# Side-chain changes in a minibinder against ribulose-phosphate 3-epimerase

The target is ribulose-phosphate 3-epimerase from Mollicutes.

Target sequence: MKHNYQITPSIYCANTADLKTEIKKLMAAGITWIHFDVMDGHFVQNYALGPKELIDIKTMFPTLTIDVHVMANDLLNKVKLFTTGDYLTFHLQSVKSSAEMVTLIKEIKSYNLKVGIALDLADEINDIKPFLKDIDLITFMSIKPGFTGQSFDDSVWAKLAHIKTFHVQYPHLSFQIDGGVRWENLARLIRTGIDLIVVGSLLFSSDDYQAVMQKIALLN

Starting binder sequence: SYFANDPDDPDERLLSKAMLRALEAGLSIDEALRAYQRFKKSPDYNPDKSLEQQVADFMRFVRAS

Predicted structure:
Amino acid sequence: MKHNYQITPSIYCANTADLKTEIKKLMAAGITWIHFDVMDGHFVQNYALGPKELIDIKTMFPTLTIDVHVMANDLLNKVKLFTTGDYLTFHLQSVKSSAEMVTLIKEIKSYNLKVGIALDLADEINDIKPFLKDIDLITFMSIKPGFTGQSFDDSVWAKLAHIKTFHVQYPHLSFQIDGGVRWENLARLIRTGIDLIVVGSLLFSSDDYQAVMQKIALLN
Amino acid sequence: SYFANDPDDPDERLLSKAMLRALEAGLSIDEALRAYQRFKKSPDYNPDKSLEQQVADFMRFVRAS
């Protein structure tokens, strides 16, 4: 089986008072892709990072791939704020109509951003089937969005069972898992064929990011 | 339809259903938007018909193109 997945740390879970040091440590551990969480206090009852942090991080570390995970309402007014990222991912549940979905995808692409759609626990990939050829990334939520420390919801395994089939049907799509990734589920996640694995406490609870990444590599 | 609310505006409701049907038929977003704009300017567009009939007319317009 191929080892073509990447670990994508959620930098909201890092020491946000010293992101420069945190990102240098991540890159020294082999990280090339970070997950950047944005929360508006309305779609979720929390705040995270914003456009200023995104611009500063991308300017300082231009070789990183950054997927911007936007947990927000009123998306059409917000796309322009995050154009310095590489992917812009929005939640299906924040979109009100097919017309809005079409407009939003087209606008994100107009900035040379790749398009992601996040599926909450109640959502199914078939709910967005007509859009799959026009997007780049699907993020499966394995937790309720907006808060750290939640347990992986086992209902998501049924969605992940189809990833290898989806790779054949949609070779342009990447698949990401976000929420509750722990040592006890990581080997099984790797076997699903998932492309991007968002980690928080699995990595950031350690003082030695290289040791954690070496331990993950033993699961290949 | 999956989305949380249908639009109240009849033009937005038509656009939403027409786009969904065109994408399901295999058109790209750009193809579907261009087809819709041409349909709205054509004699085949009749806003006095029901939403269901307008969507059917659009899909006939698309298939004839």

All structures and outcomes here are computed rather than measured, with each change judged by how a predictive model scores the interface.

## Trial 1: I29V

The change I29V is predicted to bind worse than the starting design, which remains the running best. Ile29, in the binder's second helix, rests against target Val102, Ile105 and Asp134. Valine keeps the branched, nonpolar character but is one carbon smaller, and the variant cannot be placed reliably on the target. In this background, the shorter side chain may fill the patch less completely.

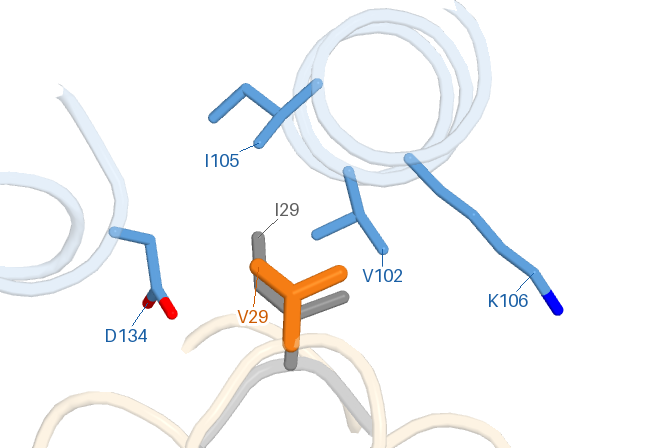
I29V beside target Val102, Ile105, Lys106 and Asp134, with the old side chain gray, the new one orange and the target's residues blue. Throughout, dashed lines are the polar contacts of just the one model drawn; the text goes by what most predictions agree on, which may be fewer bonds.

## Trial 2: Y2N and P7Y

Together, Y2N and P7Y leave predicted binding about the same, and neither is kept. Both lie in the binder's N-terminal loop, where Tyr2 meets target Leu92 and Asp127 and Pro7 meets target Ser97. Neither Asn2 nor Tyr7 holds a consistent contact. The even result suggests that the original contacts contribute little, although the two changes could offset each other.

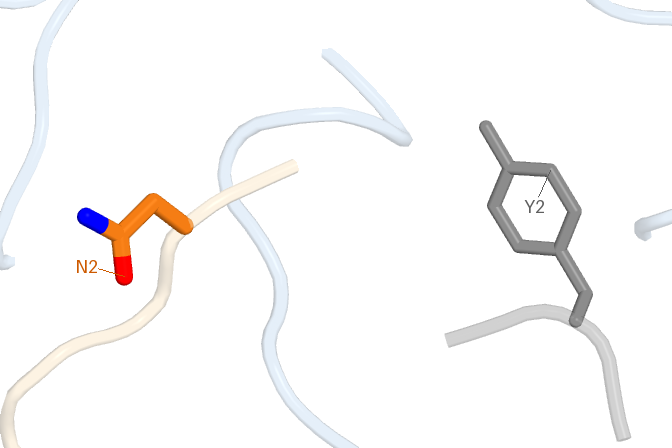
Y2N, with the old binder laid onto the new pose and no target residue near enough to draw.

## Trial 3: Y2M and D30Y

The pair Y2M and D30Y is inferior to the running best by the score. It removes both the binder ring that lies against target Leu92 and Asp127 and the second-helix carboxylate that forms a salt bridge with target Lys106. The variant's placement is uncertain. Since Tyr2 is replaced without net cost in trial 2, the lost charge is the likelier cause, but the pair does not isolate it.

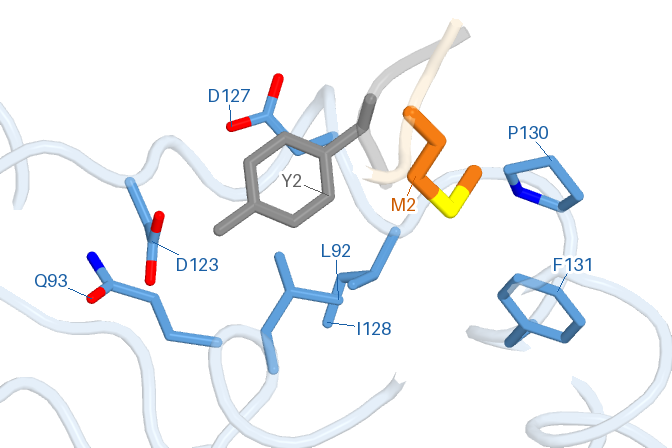
Y2M among target residues including Leu92, Asp127, Pro130 and Phe131.

## Trial 4: I29R

With I29R, the design is predicted to bind worse. A long, charged side chain replaces the binder isoleucine that covers target Val102 and Ile105, and no dependable complex emerges. Arginine could in principle pair with target Asp134, but the cost of bringing its charge onto a largely nonpolar patch probably outweighs that attraction.

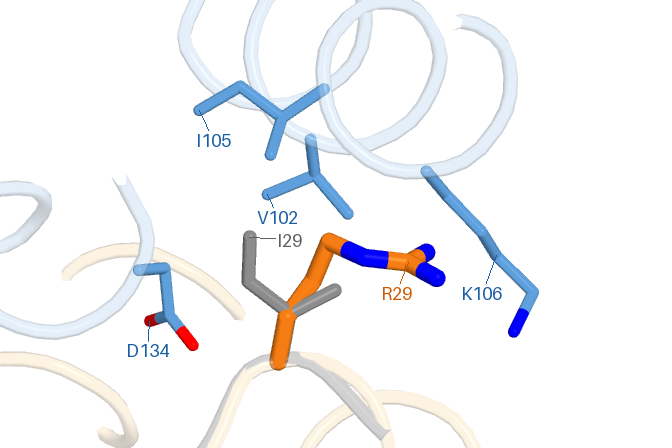
I29R laid onto the earlier design's pose, near target Val102, Ile105, Lys106 and Asp134.

## Trial 5: I29H

By the score, I29H is inferior to the running best. The binding geometry is unresolved, so no contacts can be assigned to the histidine. Its flat, polar ring is plausibly a poorer match than the binder's isoleucine for the aliphatic side chains of target Val102 and Ile105.

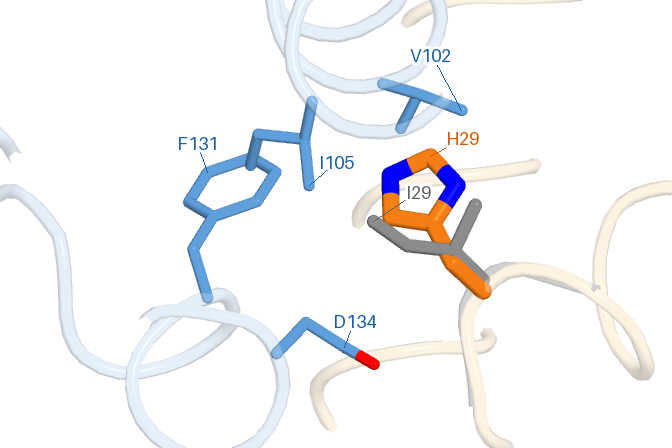
I29H superimposed on the earlier design's pose, with target Val102, Ile105, Phe131 and Asp134.

## Trial 6: I29H and D30W

Combining I29H with D30W gives a design predicted to bind worse. These neighbors in the binder's second helix originally supply nonpolar packing against target Val102 and Ile105 and a salt bridge to target Lys106. The variant has no well-defined position on the target. I29H is already unfavorable alone, so the effect of the bulky, uncharged tryptophan remains unclear.

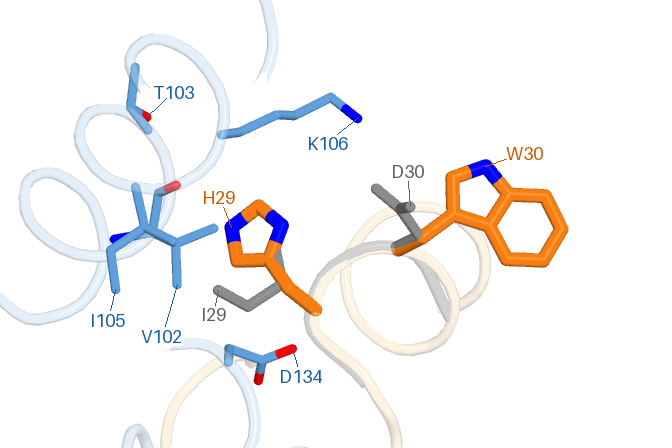
I29H and D30W laid onto the earlier design's pose, beside target Val102, Thr103, Ile105, Lys106 and Asp134.

## Trial 7: E24V

The E24V variant is inferior by the score. Glu24, in the binder's first helix, leans on target Pro130, whereas the valine variant is not placed with confidence. A nonpolar residue might seem a natural partner for proline, but valine has less reach than glutamate and is less favorable in a helix. Either property could account for the loss.

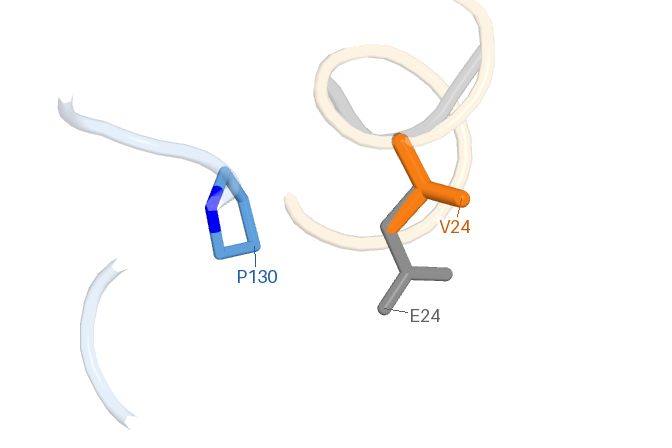
E24V next to target Pro130.

## Trial 8: L23R

Predicted binding is worse with L23R. Leu23 projects from the binder's first helix onto target Pro130 and Phe131, whose rings offer a hydrophobic surface. The arginine variant yields no trustworthy arrangement, perhaps because its charged group would have to shed water to occupy the same space.

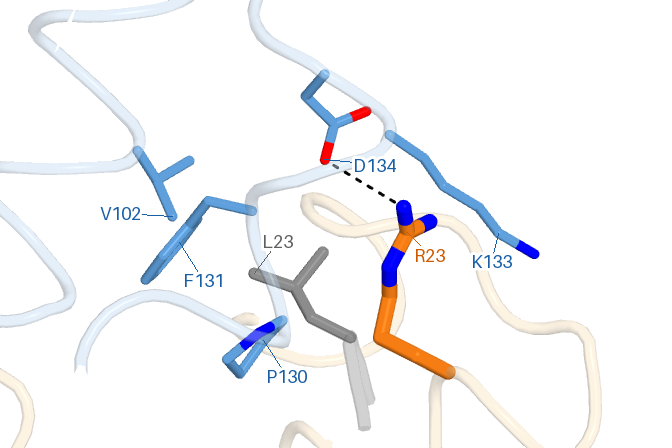
L23R with target Val102, Pro130, Phe131, Lys133 and Asp134.

## Trial 9: Y2H and L23F

A design carrying Y2H and L23F is about level with the running best by the score, so the starting sequence stays. Binder Tyr2 originally contacts target Leu92 and Asp127, and binder Leu23 contacts target Pro130 and Phe131. Phenylalanine preserves the hydrophobic character at position 23, which may explain why the pair is tolerated. That reading is tentative, because the variant's placement is uncertain.

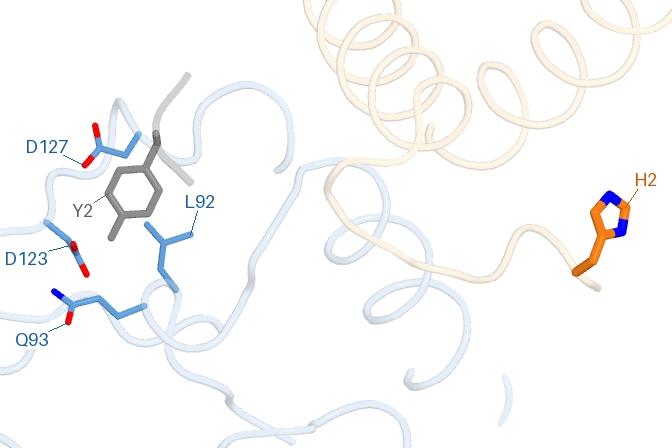
Y2H overlaid on the earlier design's pose, near target Leu92, Gln93, Asp123 and Asp127.

## Trial 10: N5D

The change N5D is predicted to bind better, and this design becomes the running best. In the binder's N-terminal loop, Asn5 only grazes target Lys96, and Asp5 does the same, so the contacts do not explain the gain. One possibility is electrostatic: aspartate adds a negative charge near the lysine with almost no change in shape, and such attraction does not require close packing.

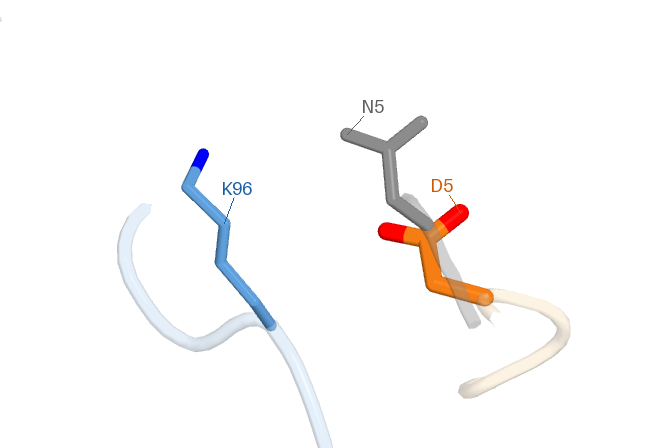
N5D beside target Lys96.

## Trial 11: I29T

Made on the design that now carries Asp5, I29T is far inferior by the score. Binder Ile29 sits against target Val102, Ile105 and Asp134, and its backbone forms a hydrogen bond to that aspartate. The threonine variant lacks a reliable binding mode. Threonine is both smaller and more polar, so it probably covers less of the patch while placing a hydroxyl against hydrocarbon.

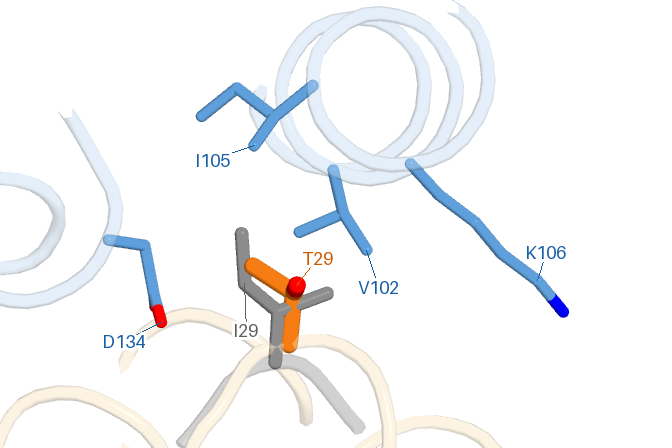
I29T with target Val102, Ile105, Lys106 and Asp134.

## Trial 12: S16T and S28H

With S16T and S28H, the design is predicted to bind far worse. Ser16, in the binder's first helix, fits against target Ala99 and hydrogen-bonds to its backbone. Ser28, in the loop between the binder's helices, only brushes target Lys133 and Asp134. An added methyl group could crowd the first site, or histidine could disturb the turn into the second helix. With two changes and no dependable complex, the cause cannot be assigned.

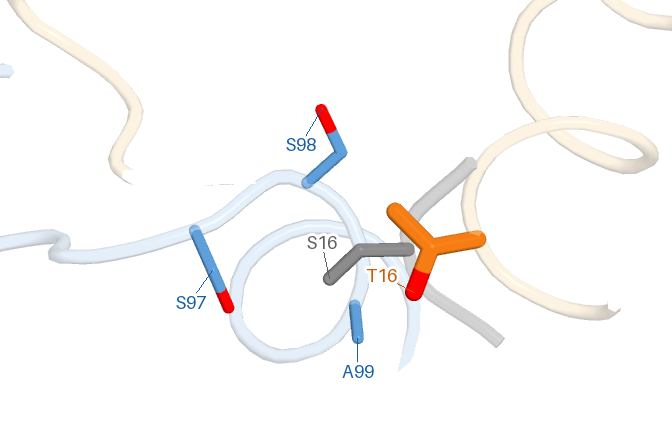
S16T near target Ser97, Ser98 and Ala99.

## Trial 13: D30Q

The single change D30Q is far inferior to the running best by the score. Binder Asp30 forms a salt bridge with target Lys106. Glutamine is still polar, but it is longer and neutral, and the variant's position is poorly defined. The result suggests that aspartate's charge, its short reach or both matter in this background.

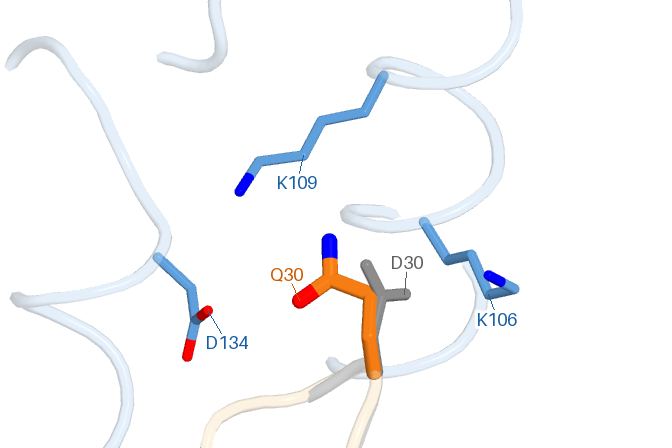
D30Q laid onto the earlier design's pose, with target Lys106, Lys109 and Asp134.

## Trial 14: L23P

Predicted binding becomes far worse with L23P. Binder Leu23 covers target Pro130 and Phe131 with its side chain and hydrogen-bonds to target Lys133 through its backbone. The proline variant cannot be positioned reliably. Proline has less reach and lacks the amide hydrogen needed within a helix, so it may both remove packing and distort the first helix.

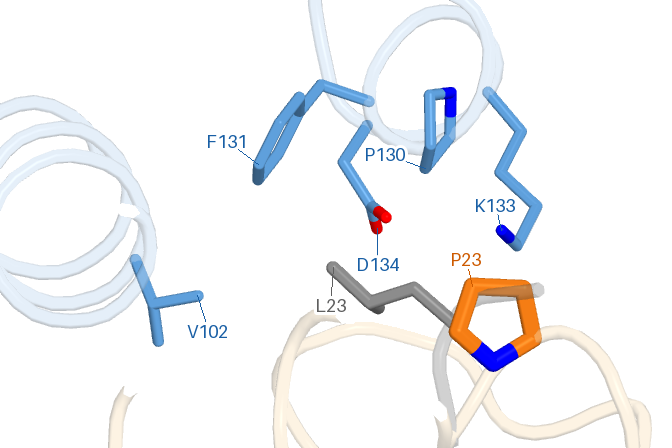
L23P superimposed on the earlier design's pose, beside target Val102, Pro130, Phe131, Lys133 and Asp134.

## Trial 15: A4K and I29V

Together, A4K and I29V are predicted to bind far better, and both join Asp5 in the running best. Position 4 in the binder's loop makes no persistent target contact as either alanine or lysine. Binder Val29 retains isoleucine's packing against target Val102, Ile105 and Asp134, along with the backbone hydrogen bond to Asp134. Elsewhere, binder Asp5 gains hydrogen bonds to the side chain and backbone of target Ser98, while binder Asp30 loses its salt bridge to target Lys106.

Better anchoring of the loop may underlie the gain, but neither change can take the credit alone. I29V is unfavorable by itself in trial 1, so its effect may depend on Lys4 or Asp5, or be outweighed here.

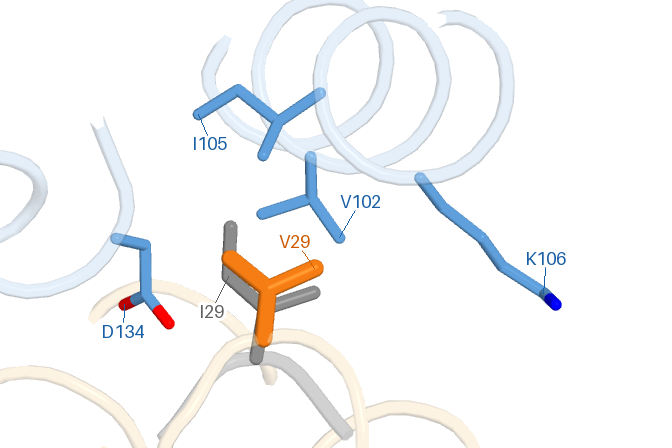
I29V against target Val102, Ile105, Lys106 and Asp134.

## Trial 16: L33I

The change L33I is inferior by the score and is not kept. At this position in the binder's second helix, both leucine and isoleucine touch target Val102 and Lys106. The visible difference lies elsewhere, as binder Asp5 loses its hydrogen bonds to target Ser98. Moving the side-chain branch closer to the backbone may shift how the binder sits, enough to loosen the loop.

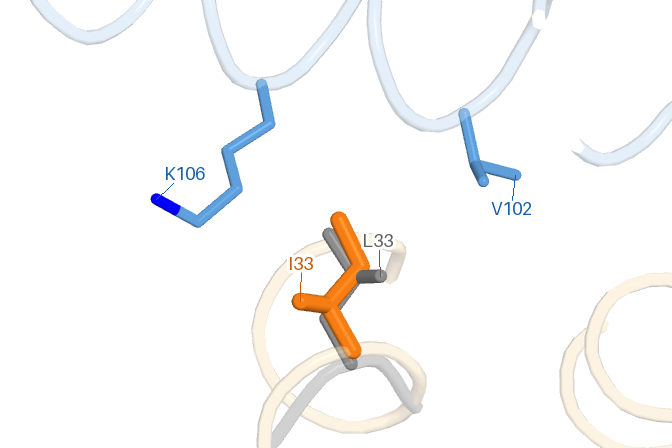
L33I beside target Val102 and Lys106.

## Trial 17: P7A

The P7A variant is superior by the score and becomes the running best. In this background, neither proline nor alanine at this binder loop position keeps a regular contact with the target. However, binder Glu12 gains a hydrogen bond to target Ser97, and binder Asp30 recovers its salt bridge with target Lys106. The benefit appears indirect: releasing proline's backbone constraint may let the binder settle more favorably.

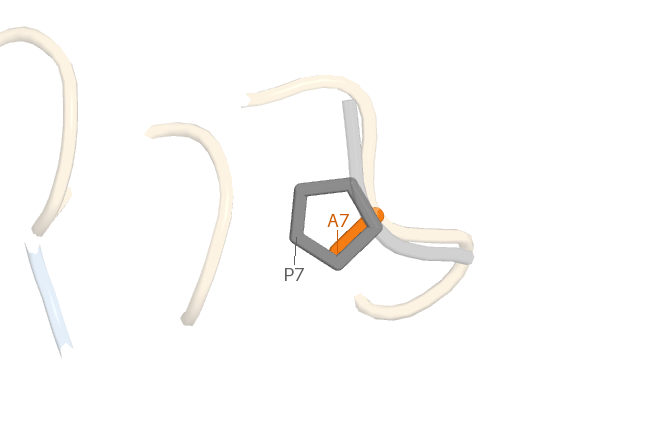
P7A, with no target residue close enough to be drawn.

## Trial 18: M19F

With M19F, the design is predicted to bind far worse, and the running best stands. Met19, in the binder's first helix, lies against target Val102. Phenylalanine keeps that contact, but the hydrogen bond from binder Glu12 to target Ser97 disappears. A rigid ring may fit poorly where flexible methionine can adapt, displacing the helix even though the local contact survives.

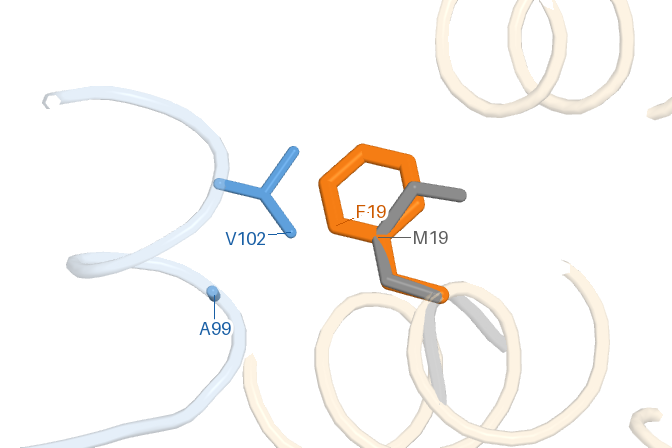
M19F near target Ala99 and Val102.

## The final design and what the target favors

The best design overall comes from trial 17. It carries A4K, N5D, P7A and I29V, has a confidently modelled interface, and is predicted to bind far better than the start.

Final binder sequence: SYFKDDADDPDERLLSKAMLRALEAGLSVDEALRAYQRFKKSPDYNPDKSLEQQVADFMRFVRAS

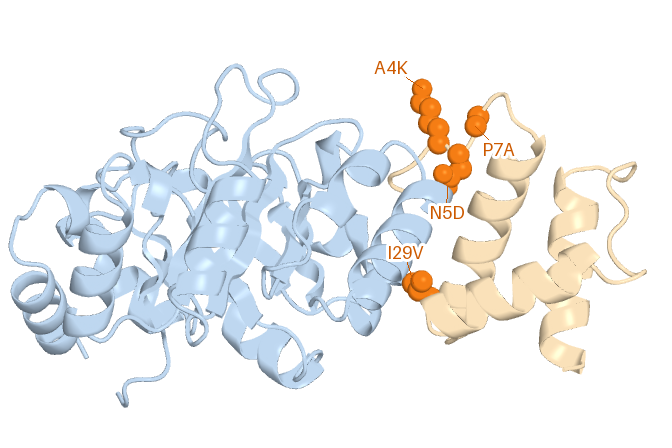
The whole final complex, with the target pale blue, the binder pale orange and the side chains that differ from the start as orange spheres.

The predictions favor a nonpolar core laid across target Val102, Ile105, Pro130 and Phe131. Binder position 29 suits a branched aliphatic residue: isoleucine, or valine in the company of Lys4 and Asp5. Position 23 suits leucine and may tolerate phenylalanine. Shape matters as well as hydrophobicity, since methionine is preferred to phenylalanine at 19 and leucine to isoleucine at 33. Binder Phe3, Leu15 and Leu20 add further packing, though no trial tests them.

Around that core, the predictions favor aspartate at binder position 5, facing target Ser98, and at 30, facing target Lys106. The best model also has hydrogen bonds from binder Glu12 to target Ser97 and from binder Ser16 to the backbone of target Ala99. Alanine is preferred to proline at binder position 7 despite making no lasting contact, while position 2 appears comparatively tolerant.

The predictions argue against polar or charged residues at binder position 29, arginine or proline at 23, valine at 24, removal of the charge at 30, and the combination of Thr16 with His28.